# Designing a minibinder against XisI

A glutamate in a loop of the bacterial protein XisI lay at the centre of this site, approached by side chains from three helices of a 66-residue minibinder. All structures and outcomes described here were predicted computationally, and none was measured in an experiment.

Target sequence: MEKIVTCYQTCIKRVLSAYQELNTEWSKVELIFDDEHRHYMAYRVGWFKHKRIHFCLVHIDICDDMVIIQANNTEDLIDENLITQGIPSDKICLGLLPPDVRKSVGWANQTG

Starting binder: GERERLKEILENIFFGRRTAEKLRKKKEDPEFVERIVKLASQKGLYFSPEEIKEVLEEVIEELEKQ

A model of the two together, with the target as the first chain:
Amino acid sequence: MEKIVTCYQTCIKRVLSAYQELNTEWSKVELIFDDEHRHYMAYRVGWFKHKRIHFCLVHIDICDDMVIIQANNTEDLIDENLITQGIPSDKICLGLLPPDVRKSVGWANQTG
Amino acid sequence: GERERLKEILENIFFGRRTAEKLRKKKEDPEFVERIVKLASQKGLYFSPEEIKEVLEEVIEELEKQ
Repeated sequence: MEKIVTCYQTCIKRVLSAYQELNTEWSKVELIFDDEHRHYMAYRVGWFKHKRIHFCLVHIDICDDMVIIQANNTEDLIDENLITQGIPSDKICLGLLPPDVRKSVGWANQTG
Repeated sequence: GERERLKEILENIFFGRRTAEKLRKKKEDPEFVERIVKLASQKGLYFSPEEIKEVLEEVIEELEKQ
């Protein structure tokens, strides 16, 4: 259990760290890794002229042995990126969907 | 409604004047459009590829005004 969670933390950090390549002259990506409470976030922070740029790009939690995608404001399919890093698809949950909608998107694709 | 939600989501993903030029090319790539269809479905939004292209055109037009 603990070794699996440590592996997931490493995979999540790799996926989120890639977003630091999205820095611009007016904004940067800030990574927020909280291993104790198992929260992992990437935020875009900056200013374009007088417009404040501040929003969550990705928010991922670990709850028990599940990896929960809480937010995704990127063009990437975050679940696919996590699978590529080695997290089994049956351990990934789309927390950004209400429970009744989750049935229609086929969360258990690993069984079919 | 849901079309406006999709537009807002895509505007958070794609911003900046130079992005408009890239999007005009990408919106004609079926693999890119299918990725956006999947991305929207992961947010509970179900649109056809044709509808995705229409919303992308609106986003591109907004970006070109910047």

That glutamate, target E75, initially formed salt bridges with binder K26 and R35, while binder I13, F14 and L39 packed around it. Each candidate was made from, and compared with, the best design so far, called the parent. All changes were to the binder.

## R35→N, K43→N and G44→I

R35 bonded to the side chain and backbone of target E75 and lay against L77. K43 hydrogen-bonded to the target's N72 backbone, and G44 grazed its L97. The candidate ranked far lower, with no reliable placement on the target. Losing two long, positive side chains may have hurt, as may crowding at the glycine.

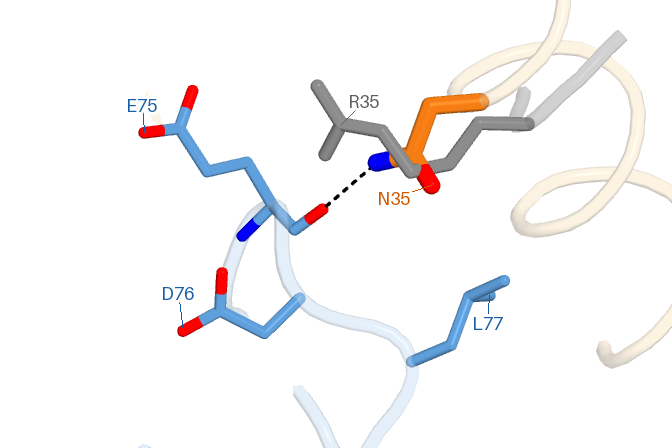
R35→N is shown with the old side chain gray, the new one orange, and target E75, D76 and L77 blue. Dashes in these pictures mark polar contacts in a single prediction; some don't hold up in repeat predictions, and the text doesn't count them.

## I13→N and Q42→G

I13 rested on target N73, T74 and E75, while Q42 hydrogen-bonded to target D79 and touched L94. This pair ranked far lower. No dependable pose emerged, perhaps because two helices lost packing at once.

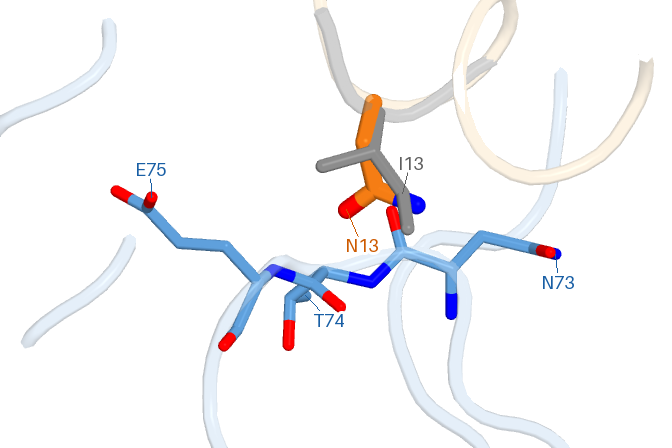
I13→N is overlaid on the parent's pose beside target N73, T74 and E75.

## R35→I and K43→E

R35 and K43 held target E75 and the N72 backbone, respectively. Replacing them sent the ranking far lower and left the binding mode uncertain. Removing two positive charges and adding a negative one probably suited this acidic site poorly.

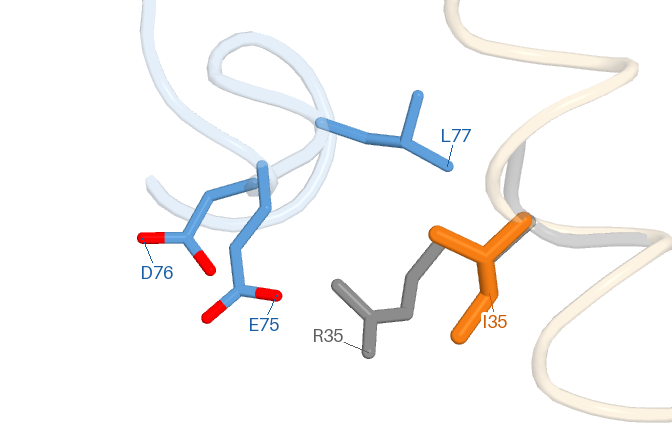
R35→I is superimposed on the parent's pose near target E75, D76 and L77.

## I13→L and F15→W

I13 spanned target N73 to E75, and F15 leaned on target R44. The candidate ranked about level with the parent, which stayed. In a shifted pose, L13 retained only target T74, and W15 found no steady partner. Binder R18 replaced K26 in pairing with target E75, K43 bonded to target N73, and R17 approached the like-charged target R44. Gains and losses may have cancelled.

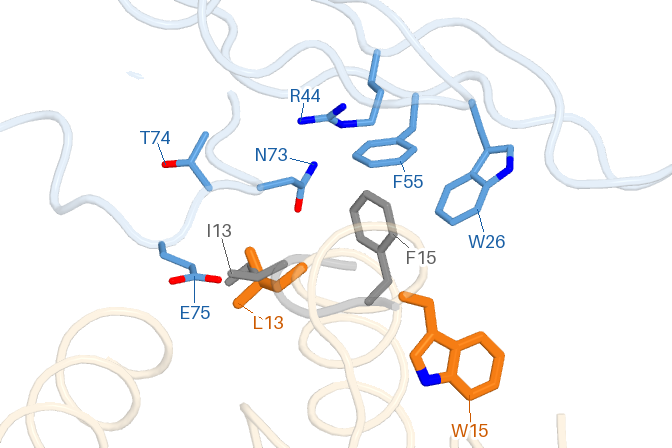
I13→L and F15→W appear with target W26, R44, F55 and N73 to E75.

## R35→E and L39→V

Both R35 and L39 contacted target E75 and L77. The result ranked far lower, without a credible pose. Glutamate would be expected to repel the acidic loop, and the shorter valine may have left a gap.

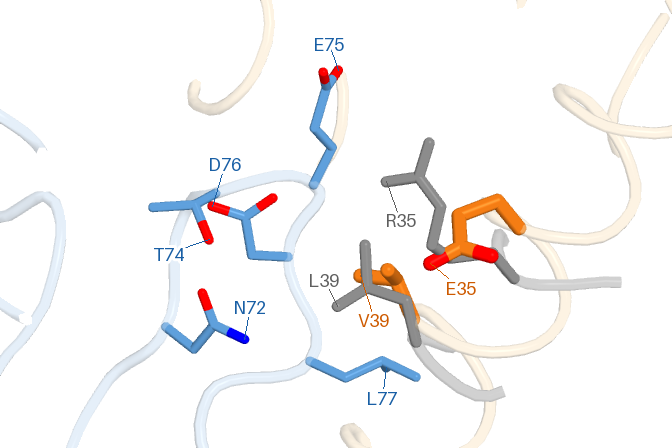
R35→E and L39→V are shown by target N72 and T74 to L77.

## R3→K, F15→P and L39→R

R3 had no lasting target contact, F15 met target R44, and L39 covered target E75 and L77. Together the changes ranked far lower, and the binder could not be placed reliably. Proline may have distorted the binder's loop, or arginine may have fitted poorly in leucine's space.

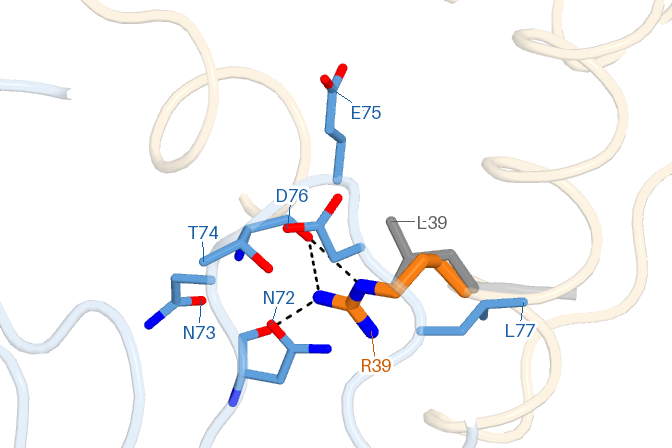
L39→R is drawn against target N72 to L77.

## N12→R, R17→L and R18→A

N12 brushed target F55 and N73, while neither arginine engaged the target steadily. This candidate ranked higher and became the parent. R12 now lay firmly against target F55 and N73, and L17 against target R44. Arginine's reach plausibly helped at 12, and leucine could meet R44 without charge repulsion, but no change was tested alone.

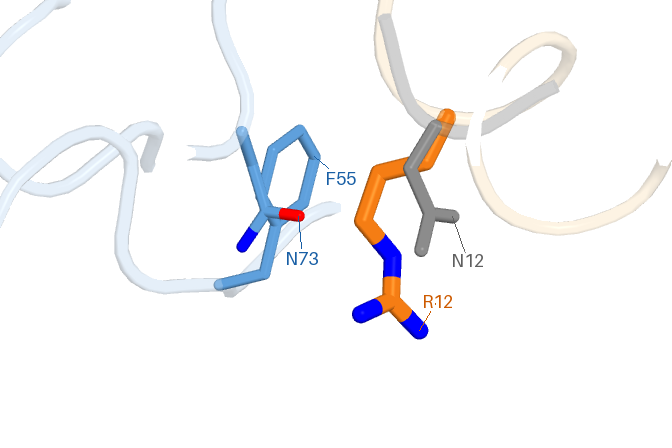
N12→R appears beside target F55 and N73.

## G16→A and L39→R

G16 skimmed target T24, and L39 sat against target E75 and L77. The pair ranked far below the new parent, yielding no trustworthy pose. Lost leucine packing was one possible cause, and reduced loop flexibility another.

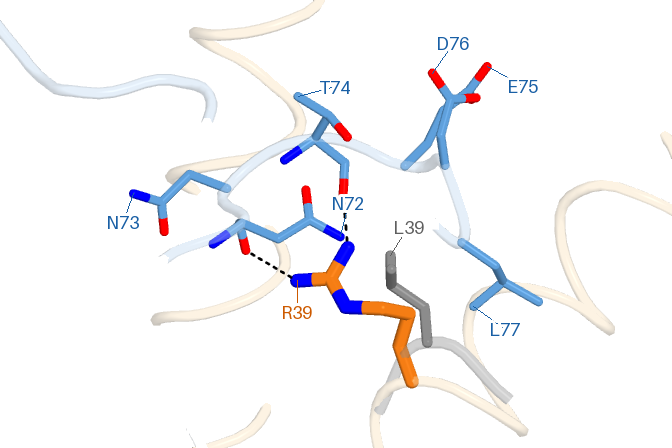
L39→R is shown along target N72 to L77.

## K38→I and Q42→L

K38 lay on target L77, and Q42 contacted target D79 and L94. With both made hydrophobic, the design ranked far lower and its placement became uncertain. Leucine cannot reproduce glutamine's hydrogen bond to D79, which may have mattered alongside the lost positive charge.

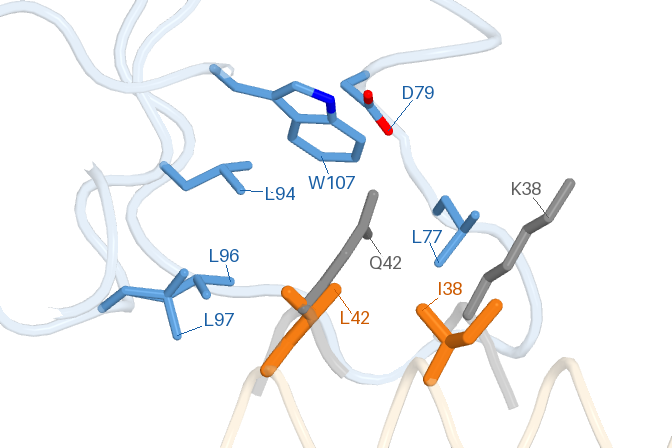
K38→I and Q42→L appear with target L77, D79, L94, L96, L97 and W107.

## I13→V and L17→A

I13 covered target N73 to E75, and L17 rested on target R44. Shortening both gave a lower rank. V13 kept the same partners, whereas A17 only grazed target T24 and R44, suggesting that reduced packing at 17 contributed.

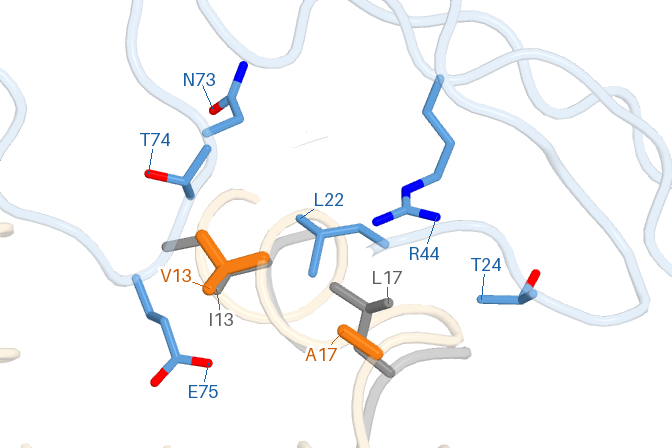
I13→V and L17→A are drawn with target L22, T24, R44 and N73 to E75.

## L17→F, F32→Q and R35→S

In this parent, L17 met target R44, F32 lightly touched target E75, and R35 lay against target L77. The candidate ranked far lower. With no convincing pose, the cause stayed open: extra bulk at 17, a weakened binder core at 32, or lost reach and charge at 35.

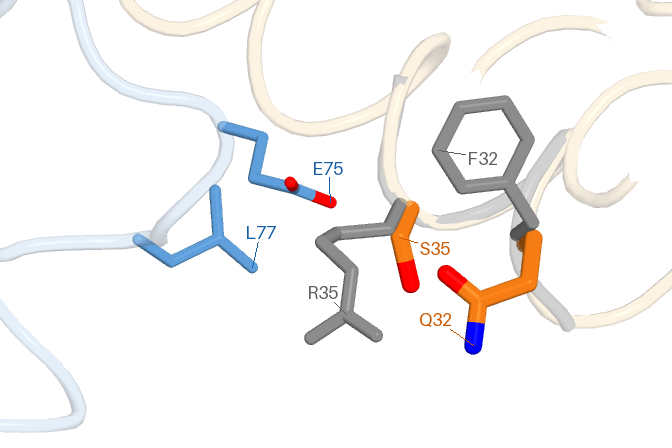
F32→Q and R35→S are overlaid on the parent's pose near target E75 and L77.

## L10→F and I36→M

Neither L10 nor I36 touched the target consistently. The design ranked higher, and both changes were carried forward. M36 reached target E75, probably helped by its longer, flexible side chain. F10 made no steady target contact, though it may have contributed within the binder.

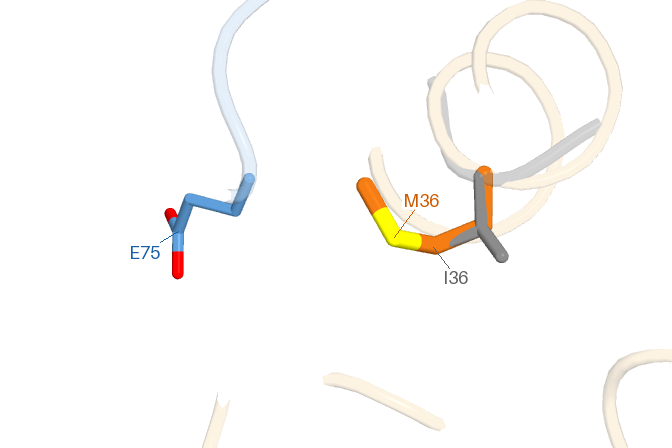
I36→M is shown beside target E75.

## K43→H and L63→I

K43 hydrogen-bonded to the target's N72 backbone, while L63 had no regular target partner. A higher rank made this candidate the next parent. H43 preserved the bond and I63 stayed out of contact, while binder F15 and R35 lost packing against target I53 and L77, respectively. These contacts did not explain the gain.

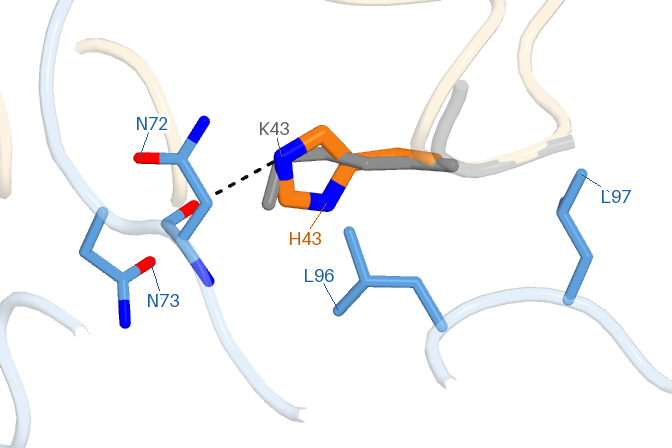
K43→H appears among target N72, N73, L96 and L97.

## A20→V and L39→R

A20 lacked a steady target contact, and L39 rested on target E75 and L77. The candidate ranked lower. V20 added no contact, but R39 kept leucine's partners and hydrogen-bonded to the target backbone at N72, T74 and D76. Binder H43 lost its N72 bond, and R35 moved from target E80 to E75 and L77. The new bonds may not have repaid the cost of enclosing a charge and disturbing its neighbours.

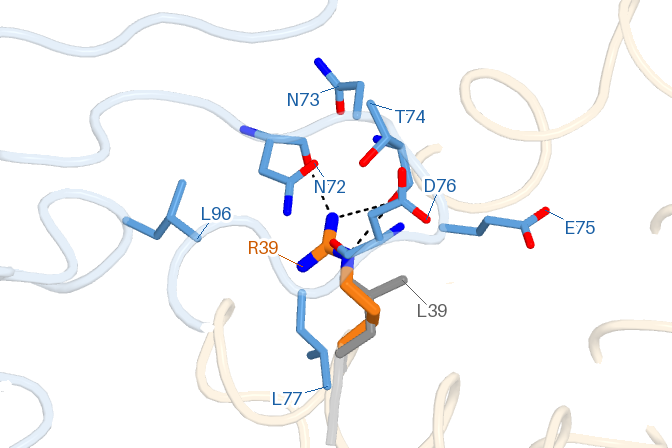
L39→R is drawn with target N72 to L77 and L96.

## R35→K and I52→V

R35 formed a salt bridge with target E80, and I52 had no stable target contact. The ranking hardly moved, so the parent was retained. K35 paired with target D76 and touched L77, while V52 remained uninvolved. Either positive side chain seemed able to find an acidic partner.

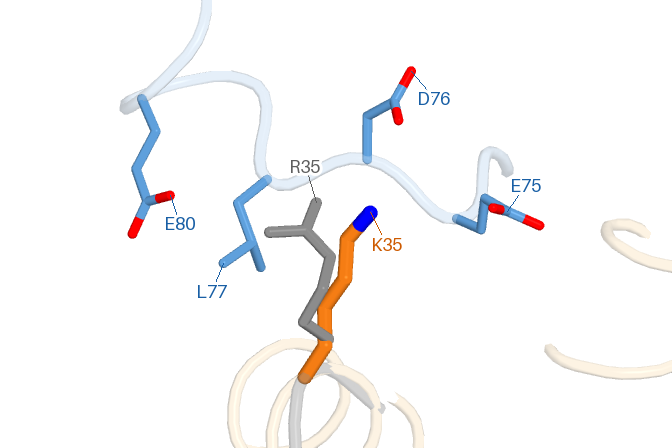
R35→K is shown near target E75, D76, L77 and E80.

## I13→Y and G44→I

I13 lay across target N73 to E75, and G44 just reached target L97. The bulkier pair ranked far lower, despite adding contacts. Y13 gained target L22 and a backbone hydrogen bond with target R44, and binder I44 met target L97 and P98. Binder R35 traded its salt bridge to target E80 for packing against L77. The contacts left the size of the drop unexplained, though crowding or backbone strain was possible.

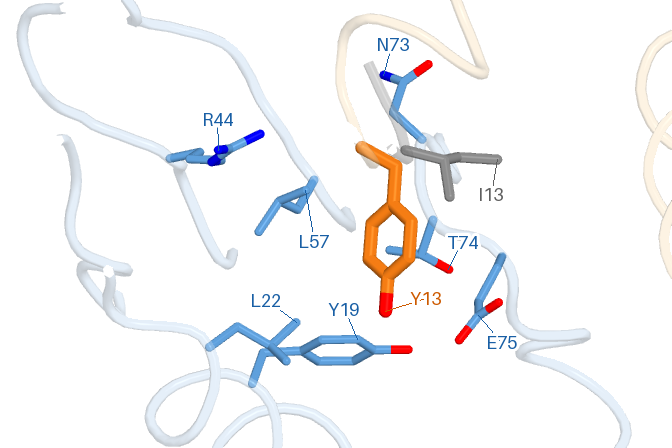
I13→Y appears with target Y19, L22, R44, L57 and N73 to E75.

## F14→Y and F15→V

F14 flanked target E75, and F15 by now rested on target F48. This candidate ranked about the same and was not adopted. Y14 added a hydrogen bond to E75, but V15 had no steady contact and binder L17 lost target L22. The new bond may have offset the lost packing.

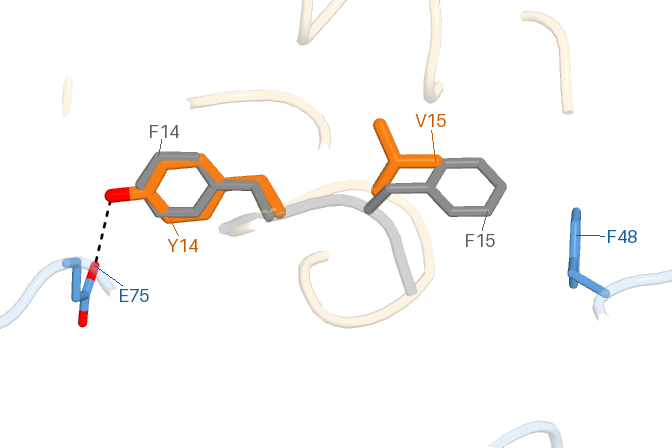
F14→Y and F15→V are drawn beside target F48 and E75.

## R12→N and L17→R

R12 contacted target F55 and N73, while L17 sat among target L22, T24 and R44. Restoring the starting residues lowered the rank. N12 kept both partners. R17 touched target L22 and R44 and formed a salt bridge with E75, but repulsion from R44 probably counted against it.

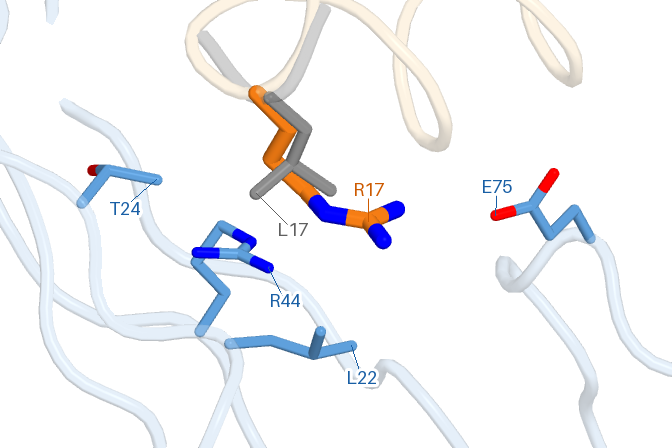
L17→R is shown with target L22, T24, R44 and E75.

## E2→D, D29→N and R35→K

E2 and D29 had no persistent target contacts, and R35 paired with target E80. The rank was essentially unchanged, leaving the parent in place. D2 and N29 gained no partners, while K35 again met target D76 and L77, consistent with lysine being an adequate substitute.

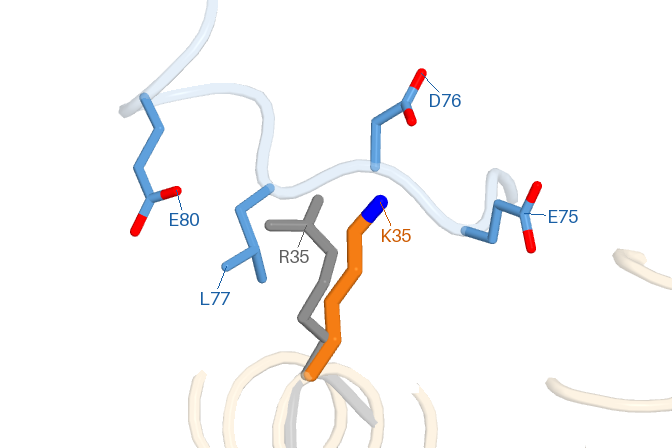
R35→K appears alongside target E75, D76, L77 and E80.

## The final design and what XisI wants

The best design was the candidate that introduced K43→H and L63→I, having inherited L10→F, N12→R, R17→L, R18→A and I36→M. It ranked far higher than the start, with a confidently predicted interface.

Final binder: GERERLKEIFERIFFGLATAEKLRKKKEDPEFVERMVKLASQHGLYFSPEEIKEVLEEVIEEIEKQ

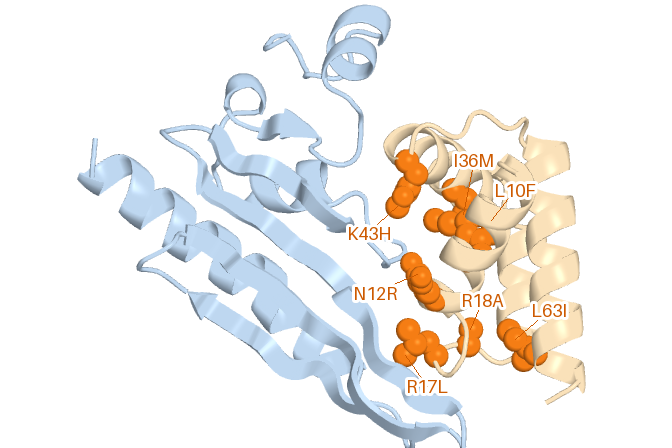
The final complex shows the target in pale blue and the binder in pale orange, with changed side chains as orange spheres.

The predictions favored surrounding target E75 with hydrophobic binder residues I13, F14, M36 and L39, with K26 supplying a countercharge. Nearby, they favored arginine or lysine at binder position 35 for the acidic patch, and leucine at 17 against target L22, T24 and R44. Binder R12 covered target F55 and N73, and K38 covered target L77. Hydrogen-bond donors suited binder positions 42 and 43, with glutamine reaching target D79 and histidine the N72 backbone. Position 15 appeared more tolerant, accepting tryptophan or valine.

The predictions disfavored candidates that removed the positive charge at 35, replaced Q42 or L39, put isoleucine at 44, or placed asparagine or tyrosine at 13. All of those changes came with others, so each warning is an inference. Overall, the predictions favored preserving a close fit around the target's E75 loop over simply adding contacts.